Designing a minibinder against acetate--CoA ligase

The target is acetate--CoA ligase [ADP-forming] II subunit alpha.

Target sequence: MSIETILNYKNIAVVGISDNPERPSYDVAGFLEEHGYNIIPVNPSLAEWKGKKSYPDLKSIPVKVDVVDIFRRPEAVPPIVDEAIAIKAKAVWMQLGIVNEEAAAKAMATGIEVVMDKCMKIEYNRLKR

Starting binder: GEREFTLEEVPYLAEAEFGSLDPEDAEIALEAIRAVRRLQREARRRGAARFRLSERQVRALMERARRAVEARR

Here is the predicted structure of the unmutated complex.
């Protein structure tokens, strides 16, 4: 399955999203929203992101999640992937600089597509220009 | 051949390394991101669109950010 195929999914849960415009997670989520994606903010320390409710975890999201987009350091990834498996997400995306081979293997064993160490905004601009 | 990064990519590396719930790490990440933003503006003014940083240069930038934050404490 290609990165292009994953970028065609529309329901994106952004785990570790920040409400600070200076942070990459804010920038990427805002970019995706402007380009037609449905952003579901996920951060237990955040009540809202740009007026949208932020969820404390993936399991609390009441709608279908296609892509779990992760902005957390590698050691925090495994429990997030466990939740992605439980909610039957279609893909897990670890942002640029974030790699966890064991978590990726676990997700892939259940049929979930995995991308690591890439930025959705950068890949979007590379592929959909 | 050391891995190289575009200036667009470097803020994400800071987020990955310091993107914890620890307030100190968040402050360092912001310091590093702001330093990269200054480099981006300078590169744009000079027409250096293909400017890249080596992994060693990125690590040095991160270390400078850490030291700057520590000096304020």
């Amino acid at each position: 399955m290609s990165i292009e195929t994953i970028l065609n999914y529309k329901n994106i849960a952004v785990v570790g999203i920040s409400d600070n415009p200076e942070r990459p997670s804010y920038d990427v989520a805002g970019f995706l929203e402007e380009h037609g994606y449905n952003i579901i903010p996920v951060n237990p320390s955040l009540a809202e992101w740009k007026g949208k409710k932020s969820y404390p975890d993936l399991k609390s999201i009441p709608v279908k999640v296609d892509v779990v987009d992760i902005f957390r350091r590698p050691e925090a990834v495994p429990p997030i992937v466990d939740e992605a498996i439980a909610i039957k997400a279609k893909a897990v995306w670890m942002q640029l600089g974030i790699v966890n081979e064991e978590a990726a293997a676990k997700a892939m064993a259940t049929g979930i597509e995995v991308v690591m160490d890439k930025c959705m905004k950068i890949e979007y601009n590379r592929l959909k220009r | 051949g050391e891995r190289e990064f575009t200036l667009e990519e470097v803020p994400y590396l800071a987020e990955a390394e310091f993107g914890s719930l620890d307030p100190e790490d968040a402050e360092i990440a912001l310091e590093a991101i702001r330093a990269v933003r200054r480099l981006q503006r300078e590169a744009r003014r000079r027409g250096a669109a293909r400017f890249r940083l080596s992994e060693r240069q990125v690590r040095a930038l991160m270390e400078r950010a850490r030291r700057a934050v520590e000096a304020r404490r």

All structures and outcomes here are computed, so a prediction rather than an assay decides each verdict.

Mutant 1. With L21D, predicted binding to the target gets better. The leucine in the binder's loop only grazes target S45 and R72, whereas aspartate hydrogen-bonds to S45 and forms a salt bridge with R72, suggesting that a carboxylate suits this polar, basic patch. Binder G19 also gains a backbone hydrogen bond with target R73, while binder I33 leaves target P24. This mutant becomes the reference, the design on which further replacements are made and judged.

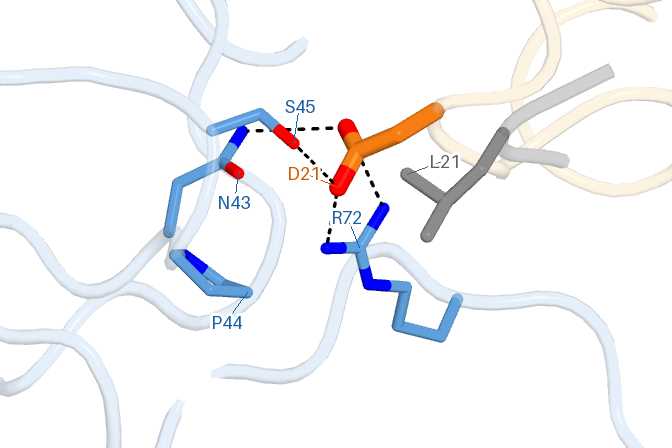
L21D beside target N43, P44, S45 and R72, with the old side chain gray, the new one orange and target residues blue. These views use one predicted model apiece and draw its polar contacts as dashes; a bond that most other predictions lack is treated as absent in the text.

Mutant 2. If A16N is applied to the reference, predicted binding drops sharply. Alanine in the binder's first helix nestles against target G97 and I98. Asparagine instead meets target P24 and bonds through its backbone to R23, and binder Y12 moves from target L96 to I122. The larger, polar side chain probably does not fit, forcing the binder to shift.

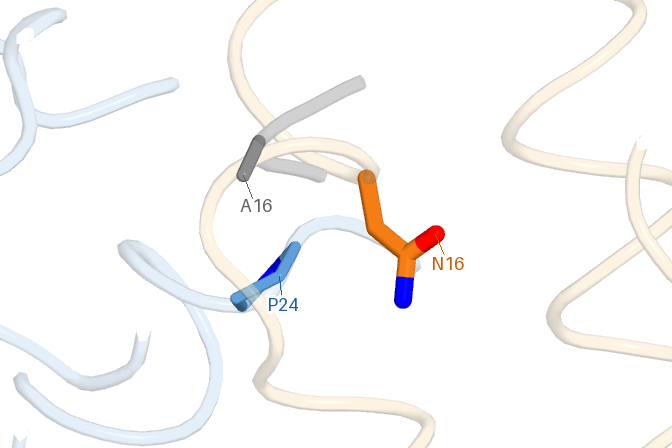
A16N near target P24, with the old binder laid onto the new pose.

Mutant 3. The binder bearing R3N/R34P is predicted to stick far less well than the reference. Binder R3, in a loop, and R34, in the second helix, form salt bridges with target D117 and E22 respectively; the mutant cannot be placed reliably. Both charges are gone and proline tends to break helices, so either replacement could be responsible.

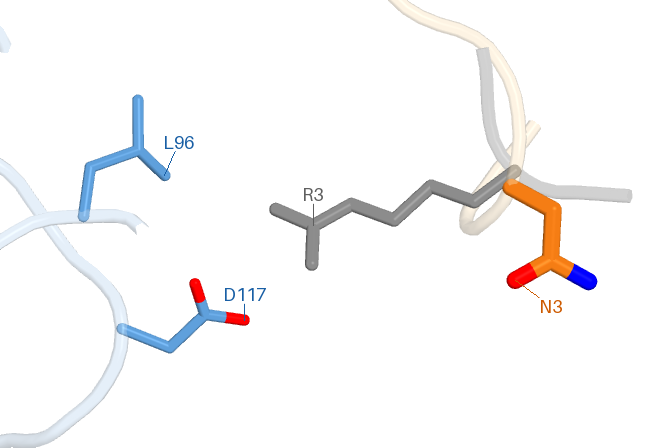
R3N near target L96 and D117, with the mutant laid onto the earlier design's pose.

Mutant 4. When it comes to P11Y, predicted binding stays about where it was. Proline in the first helix hardly reaches target P24, while tyrosine rests on P24 and D27 and hydrogen-bonds to the backbone of E22 and R23. Binder Y12 gains target I122, and binder L30 loses target R23. The added contacts bring no clear benefit, and the reference is unchanged.

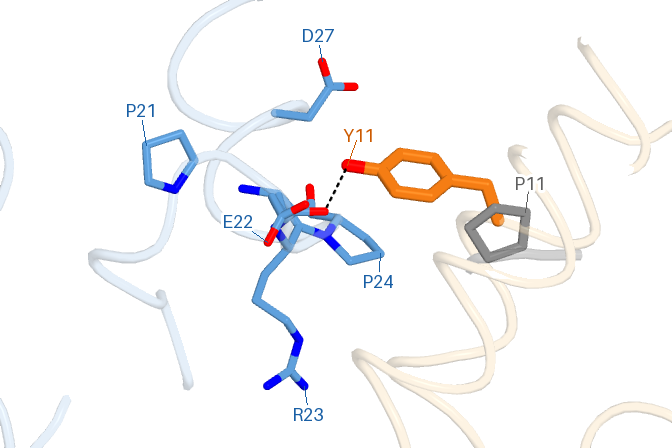
P11Y with target P21, E22, R23, P24 and D27.

Mutant 5. If A16Q/I33L is applied, binding is expected to fall steeply. In the reference, binder A16 lies against target G97 and I98, and I33 of the second helix only skims target E22, R23 and P24. No dependable arrangement emerges for the mutant. Crowding at position 16 would agree with A16N, although I33L may contribute.

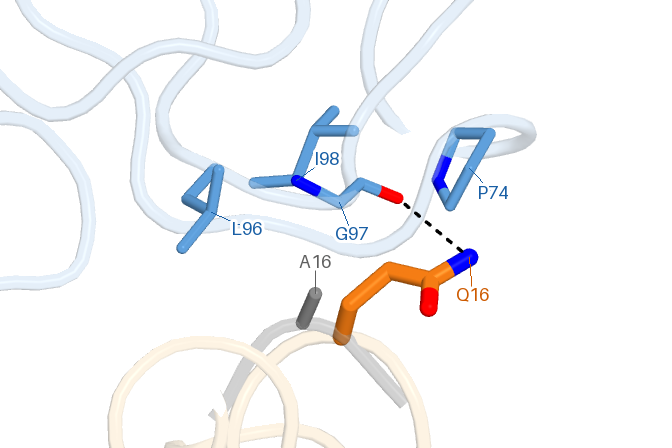
A16Q with target P74, L96, G97 and I98.

Mutant 6. The binder carrying E15A/G19N holds the target far more weakly than the reference in the prediction. E15, in the first helix, forms a salt bridge with target R23 and hydrogen-bonds to the side chain and backbone of S25; alanine keeps only its contact with P24. In the loop, N19 trades glycine's backbone bond with target R73 for bonds to R23 and the F71 backbone. Losing the glutamate's network is a likely cause, though it is not isolated.

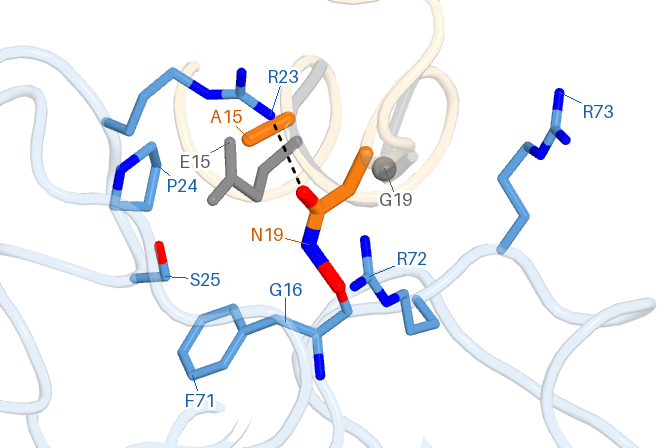
E15A/G19N among target R23, P24, S25, F71 and R73.

Mutant 7. With E9A/E15T, predicted binding gets much worse. Binder E9, also in the first helix, normally leans on target L96, and E15 ties together target R23 and S25. The mutant's placement is too uncertain to read contacts from. Threonine is polar but plausibly lacks the reach and charge of glutamate, and trimming E9 may add to the cost.

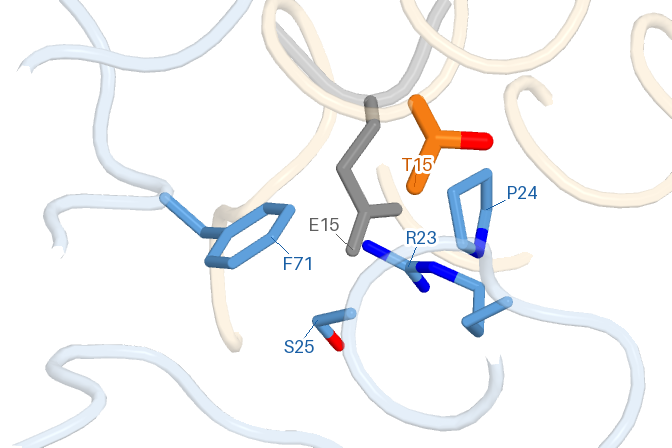
E15T with target R23, P24, S25 and F71.

Mutant 8. If D21A/R34Q is introduced, computed binding goes far down. Alanine gives up the bonds that binder D21 makes to target S45 and R72, and binder G19 loses its bond to target R73. Binder Q34 still reaches target E22, but a hydrogen bond replaces the salt bridge. Two charge pairs disappear together, and both may matter.

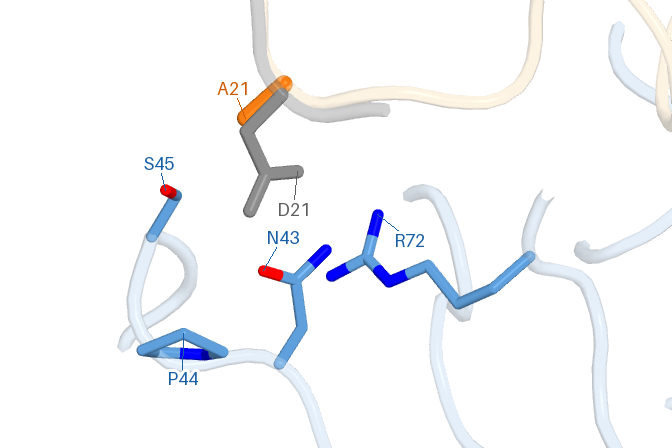
D21A with target N43, P44, S45 and R72.

Mutant 9. The binder bearing P11Y/G19P is predicted to stick better than the reference. Y11 again covers target P24 and D27 and bonds to the E22 backbone, while P19 rests against target R73 in place of glycine's backbone bond. Binder Y12 leaves target L96 for I122 and a hydrogen bond to K121. Since P11Y alone changes little, the gain seems to need the proline, which may stiffen the loop or cooperate with Y11. Both replacements enter the reference.

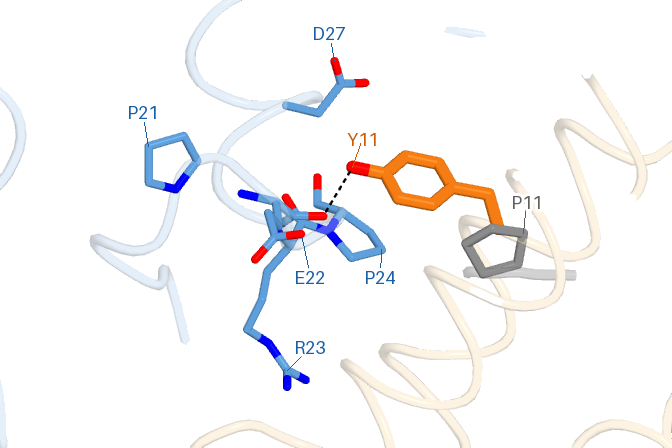
P11Y beside target P21, E22, R23, P24 and D27.

Mutant 10. As for L13F/R34V, modelled binding gets much worse. In the first helix, leucine lies against target L96, but the bulkier phenylalanine meets G97 instead. Valine at binder position 34 loses the salt bridge to target E22 and finds no lasting partner. A poorer hydrophobic fit, the missing charge or both could explain the drop.

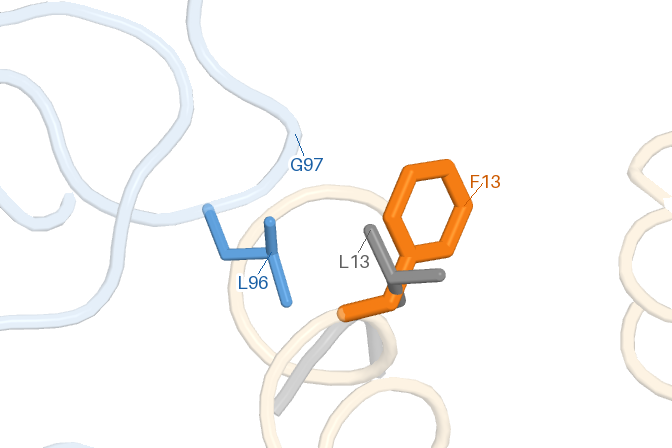
L13F with target L96 and G97.

Mutant 11. If D25Y is applied, predicted binding stays roughly flat. Aspartate in the second helix forms a salt bridge with target R73, and tyrosine lies against that same arginine. Binder D21 also loses a salt bridge it now makes with R73, and binder S20 leaves target R23. Aromatic rings pair well with arginine, which may offset these losses. The reference keeps D25.

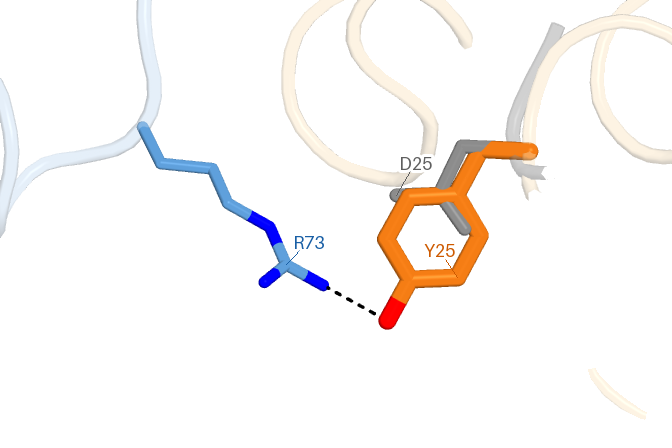
D25Y with target R73.

Mutant 12. The binder with Y12E is expected to hold on far less well than the reference. From the first helix, tyrosine fits against target P24, V28, C119 and I122 and hydrogen-bonds to D27 and K121. Glutamate keeps no stable contact, and binder E15 loses its bond to the target S25 backbone. This largely hydrophobic patch appears to need the ring and to be a poor home for a carboxylate.

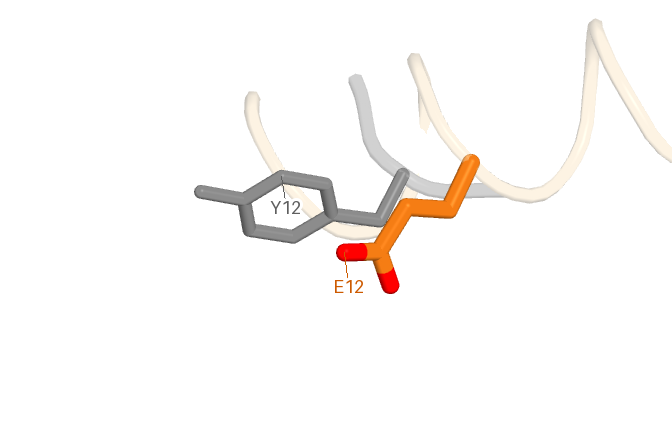
Y12E, with the old binder laid onto the new pose.

Mutant 13. With F18V/R37E, predicted binding worsens greatly. Binder loop residue 18 bonds to target R23 through its backbone with either side chain. In the second helix, R37 has a salt bridge to target E22, whereas E37 has no consistent partner. Binder E15 and D21 also lose bonds to the target. Repulsion from E22 is a reasonable explanation, but valine might disturb the loop too.

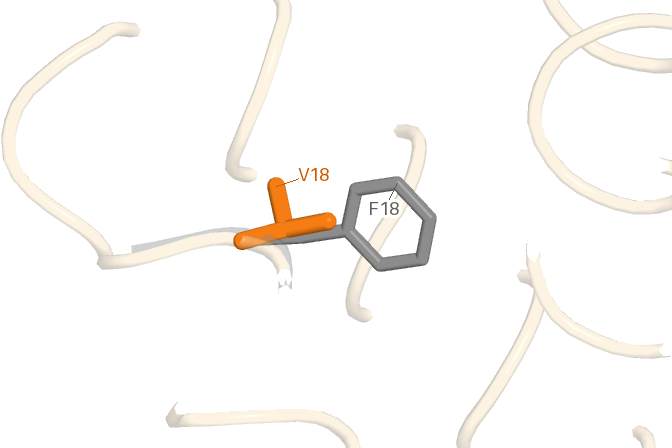
F18V, with no target residue close enough to be drawn.

Mutant 14. If S20T/A26D is applied, predicted binding goes up. In the loop, serine touches target R23; threonine instead sits against S18 and hydrogen-bonds to N43, R72 and the G16 backbone. In the second helix, D26 turns alanine's glancing contact with target R23 into a salt bridge, and binder A29 and I33 close around that arginine. Either replacement could supply the gain, and both join the reference.

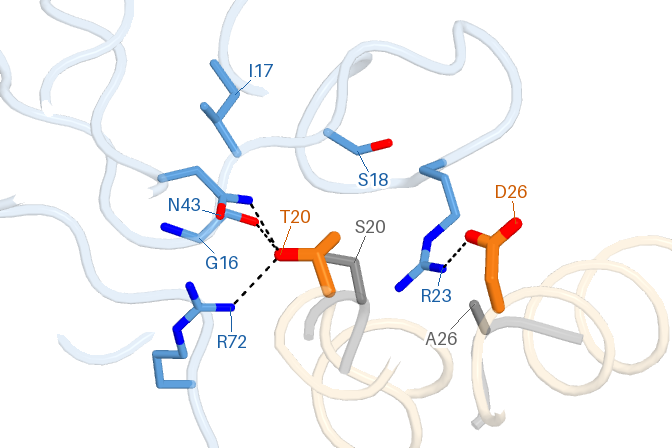
S20T/A26D with target G16, S18, R23, N43 and R72.

Mutant 15. The binder bearing E15V/I33Q is predicted to stick far worse than the reference. Valine keeps contact with target P24 and F71 but cannot make glutamate's bonds to R23 and S25. Q33 retains target P24 and loses R23, while binder Y11 and T20 also shed contacts. Packing alone seems insufficient at position 15, though I33Q may share the blame.

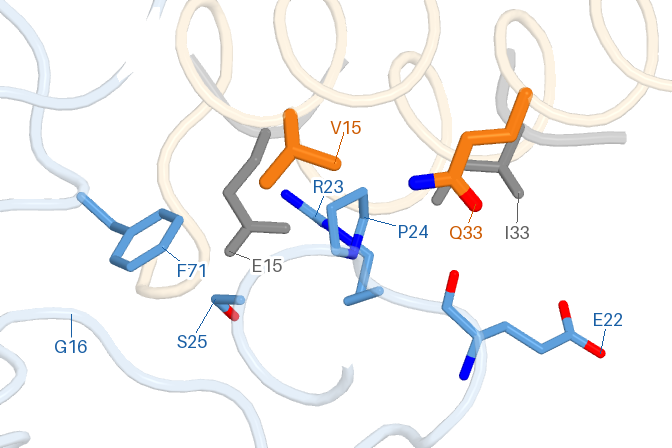
E15V/I33Q with target R23, P24, S25 and F71.

Mutant 16. When it comes to E9R/Y11N, computed binding gets much worse. R9 stays on target L96 and gains a salt bridge to D117, but binder R3 loses its own, so one bridge merely replaces another. N11 only brushes target P24, giving up tyrosine's contacts with E22, R23 and D27. Binder Y12 loses target K121 and I122, suggesting that the first helix is less well seated.

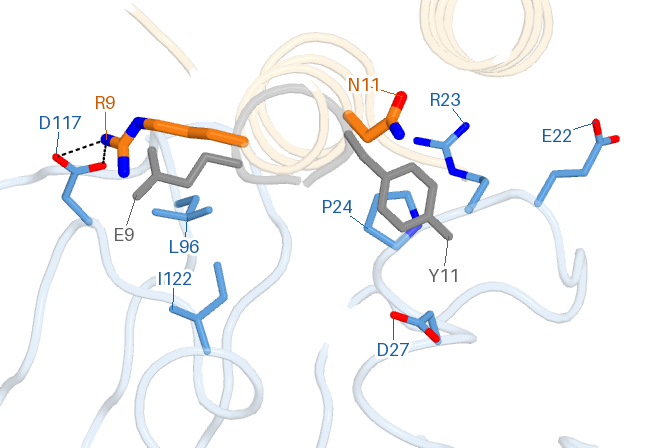
E9R/Y11N with target E22, R23, P24, D27, L96 and D117.

Mutant 17. If P19A/T20S is introduced, binding is predicted to fall a long way. Alanine exchanges proline's packing against target R73 for a backbone bond to it and a contact with R72. Serine keeps a hydroxyl but loses threonine's hydrogen bonds, and binder F18 lets go of target R23. Both new residues are more flexible, so the loop may no longer hold its polar groups in position.

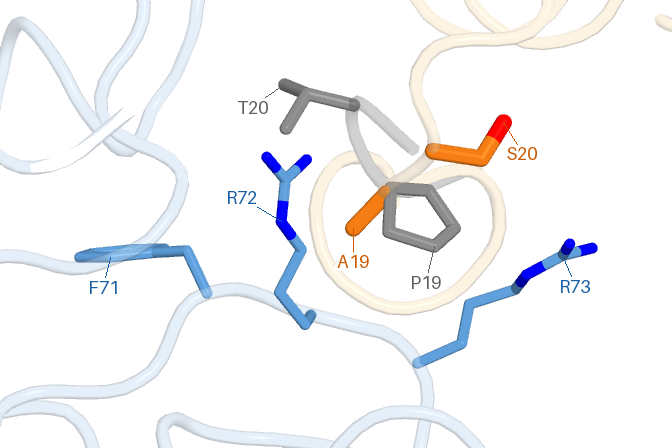
P19A/T20S near target F71, R72 and R73, with the old binder laid onto the new pose.

Mutant 18. The binder carrying L13Q/L30I is modelled as binding far more weakly than the reference. Glutamine scarcely reaches target L96, against which leucine sits. I30, in the second helix, keeps target E22 and adds R23, while binder Y11 loses its bond to the R23 backbone. As with L13F, lost contact with L96 is a plausible cause, but neither replacement at position 13 is tested alone.

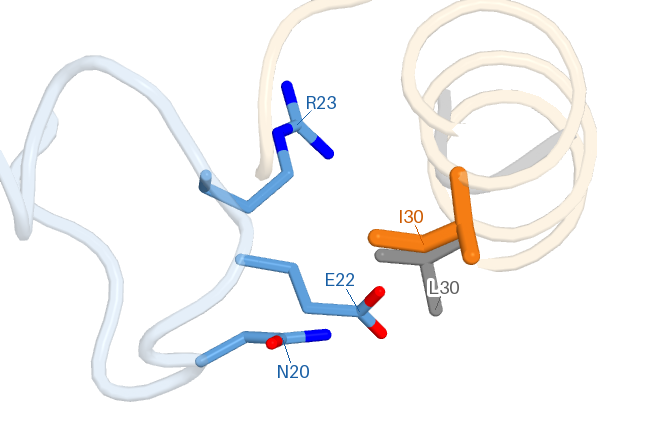
L30I with target N20, E22 and R23.

The best design overall is mutant 14, which carries P11Y/G19P/S20T/L21D/A26D and is predicted to bind far better than the starting binder.

Final binder: GEREFTLEEVYYLAEAEFPTDDPEDDEIALEAIRAVRRLQREARRRGAARFRLSERQVRALMERARRAVEARR

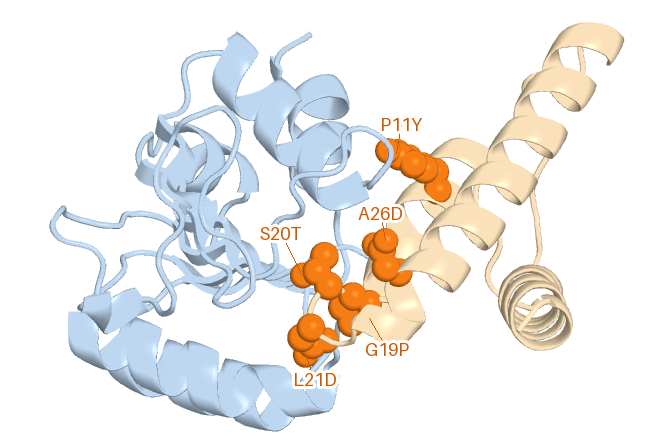
The whole final complex, with the target pale blue, the binder pale orange and side chains that differ from the start as orange spheres.

The predictions favor a first helix with tyrosine at position 12 against target P24, V28, C119 and I122, and a small alanine at 16 against target G97 and I98. Single replacements support both. Paired replacements also point, less directly, to glutamate at 15 for target R23 and S25, and leucine at 13 for target L96.

In the binder's loop, they favor aspartate at 21 near target R72 and R73. Proline at 19 helps in company with tyrosine at 11, as does a hydrogen-bonding threonine at 20 with an aspartate at 26 facing target R23. Binder arginines at 3, 34 and 37 appear worth keeping for target D117 and E22, although R34 has no steady contact in the final complex. Binder position 25 accepts aspartate or tyrosine.

The predictions argue against larger polar residues at binder position 16 and an acid at 12, and probably against removing the carboxylate at 15, loosening the loop, or placing proline or a like charge opposite target E22. New contacts alone do not ensure a predicted gain, especially when they displace existing ones.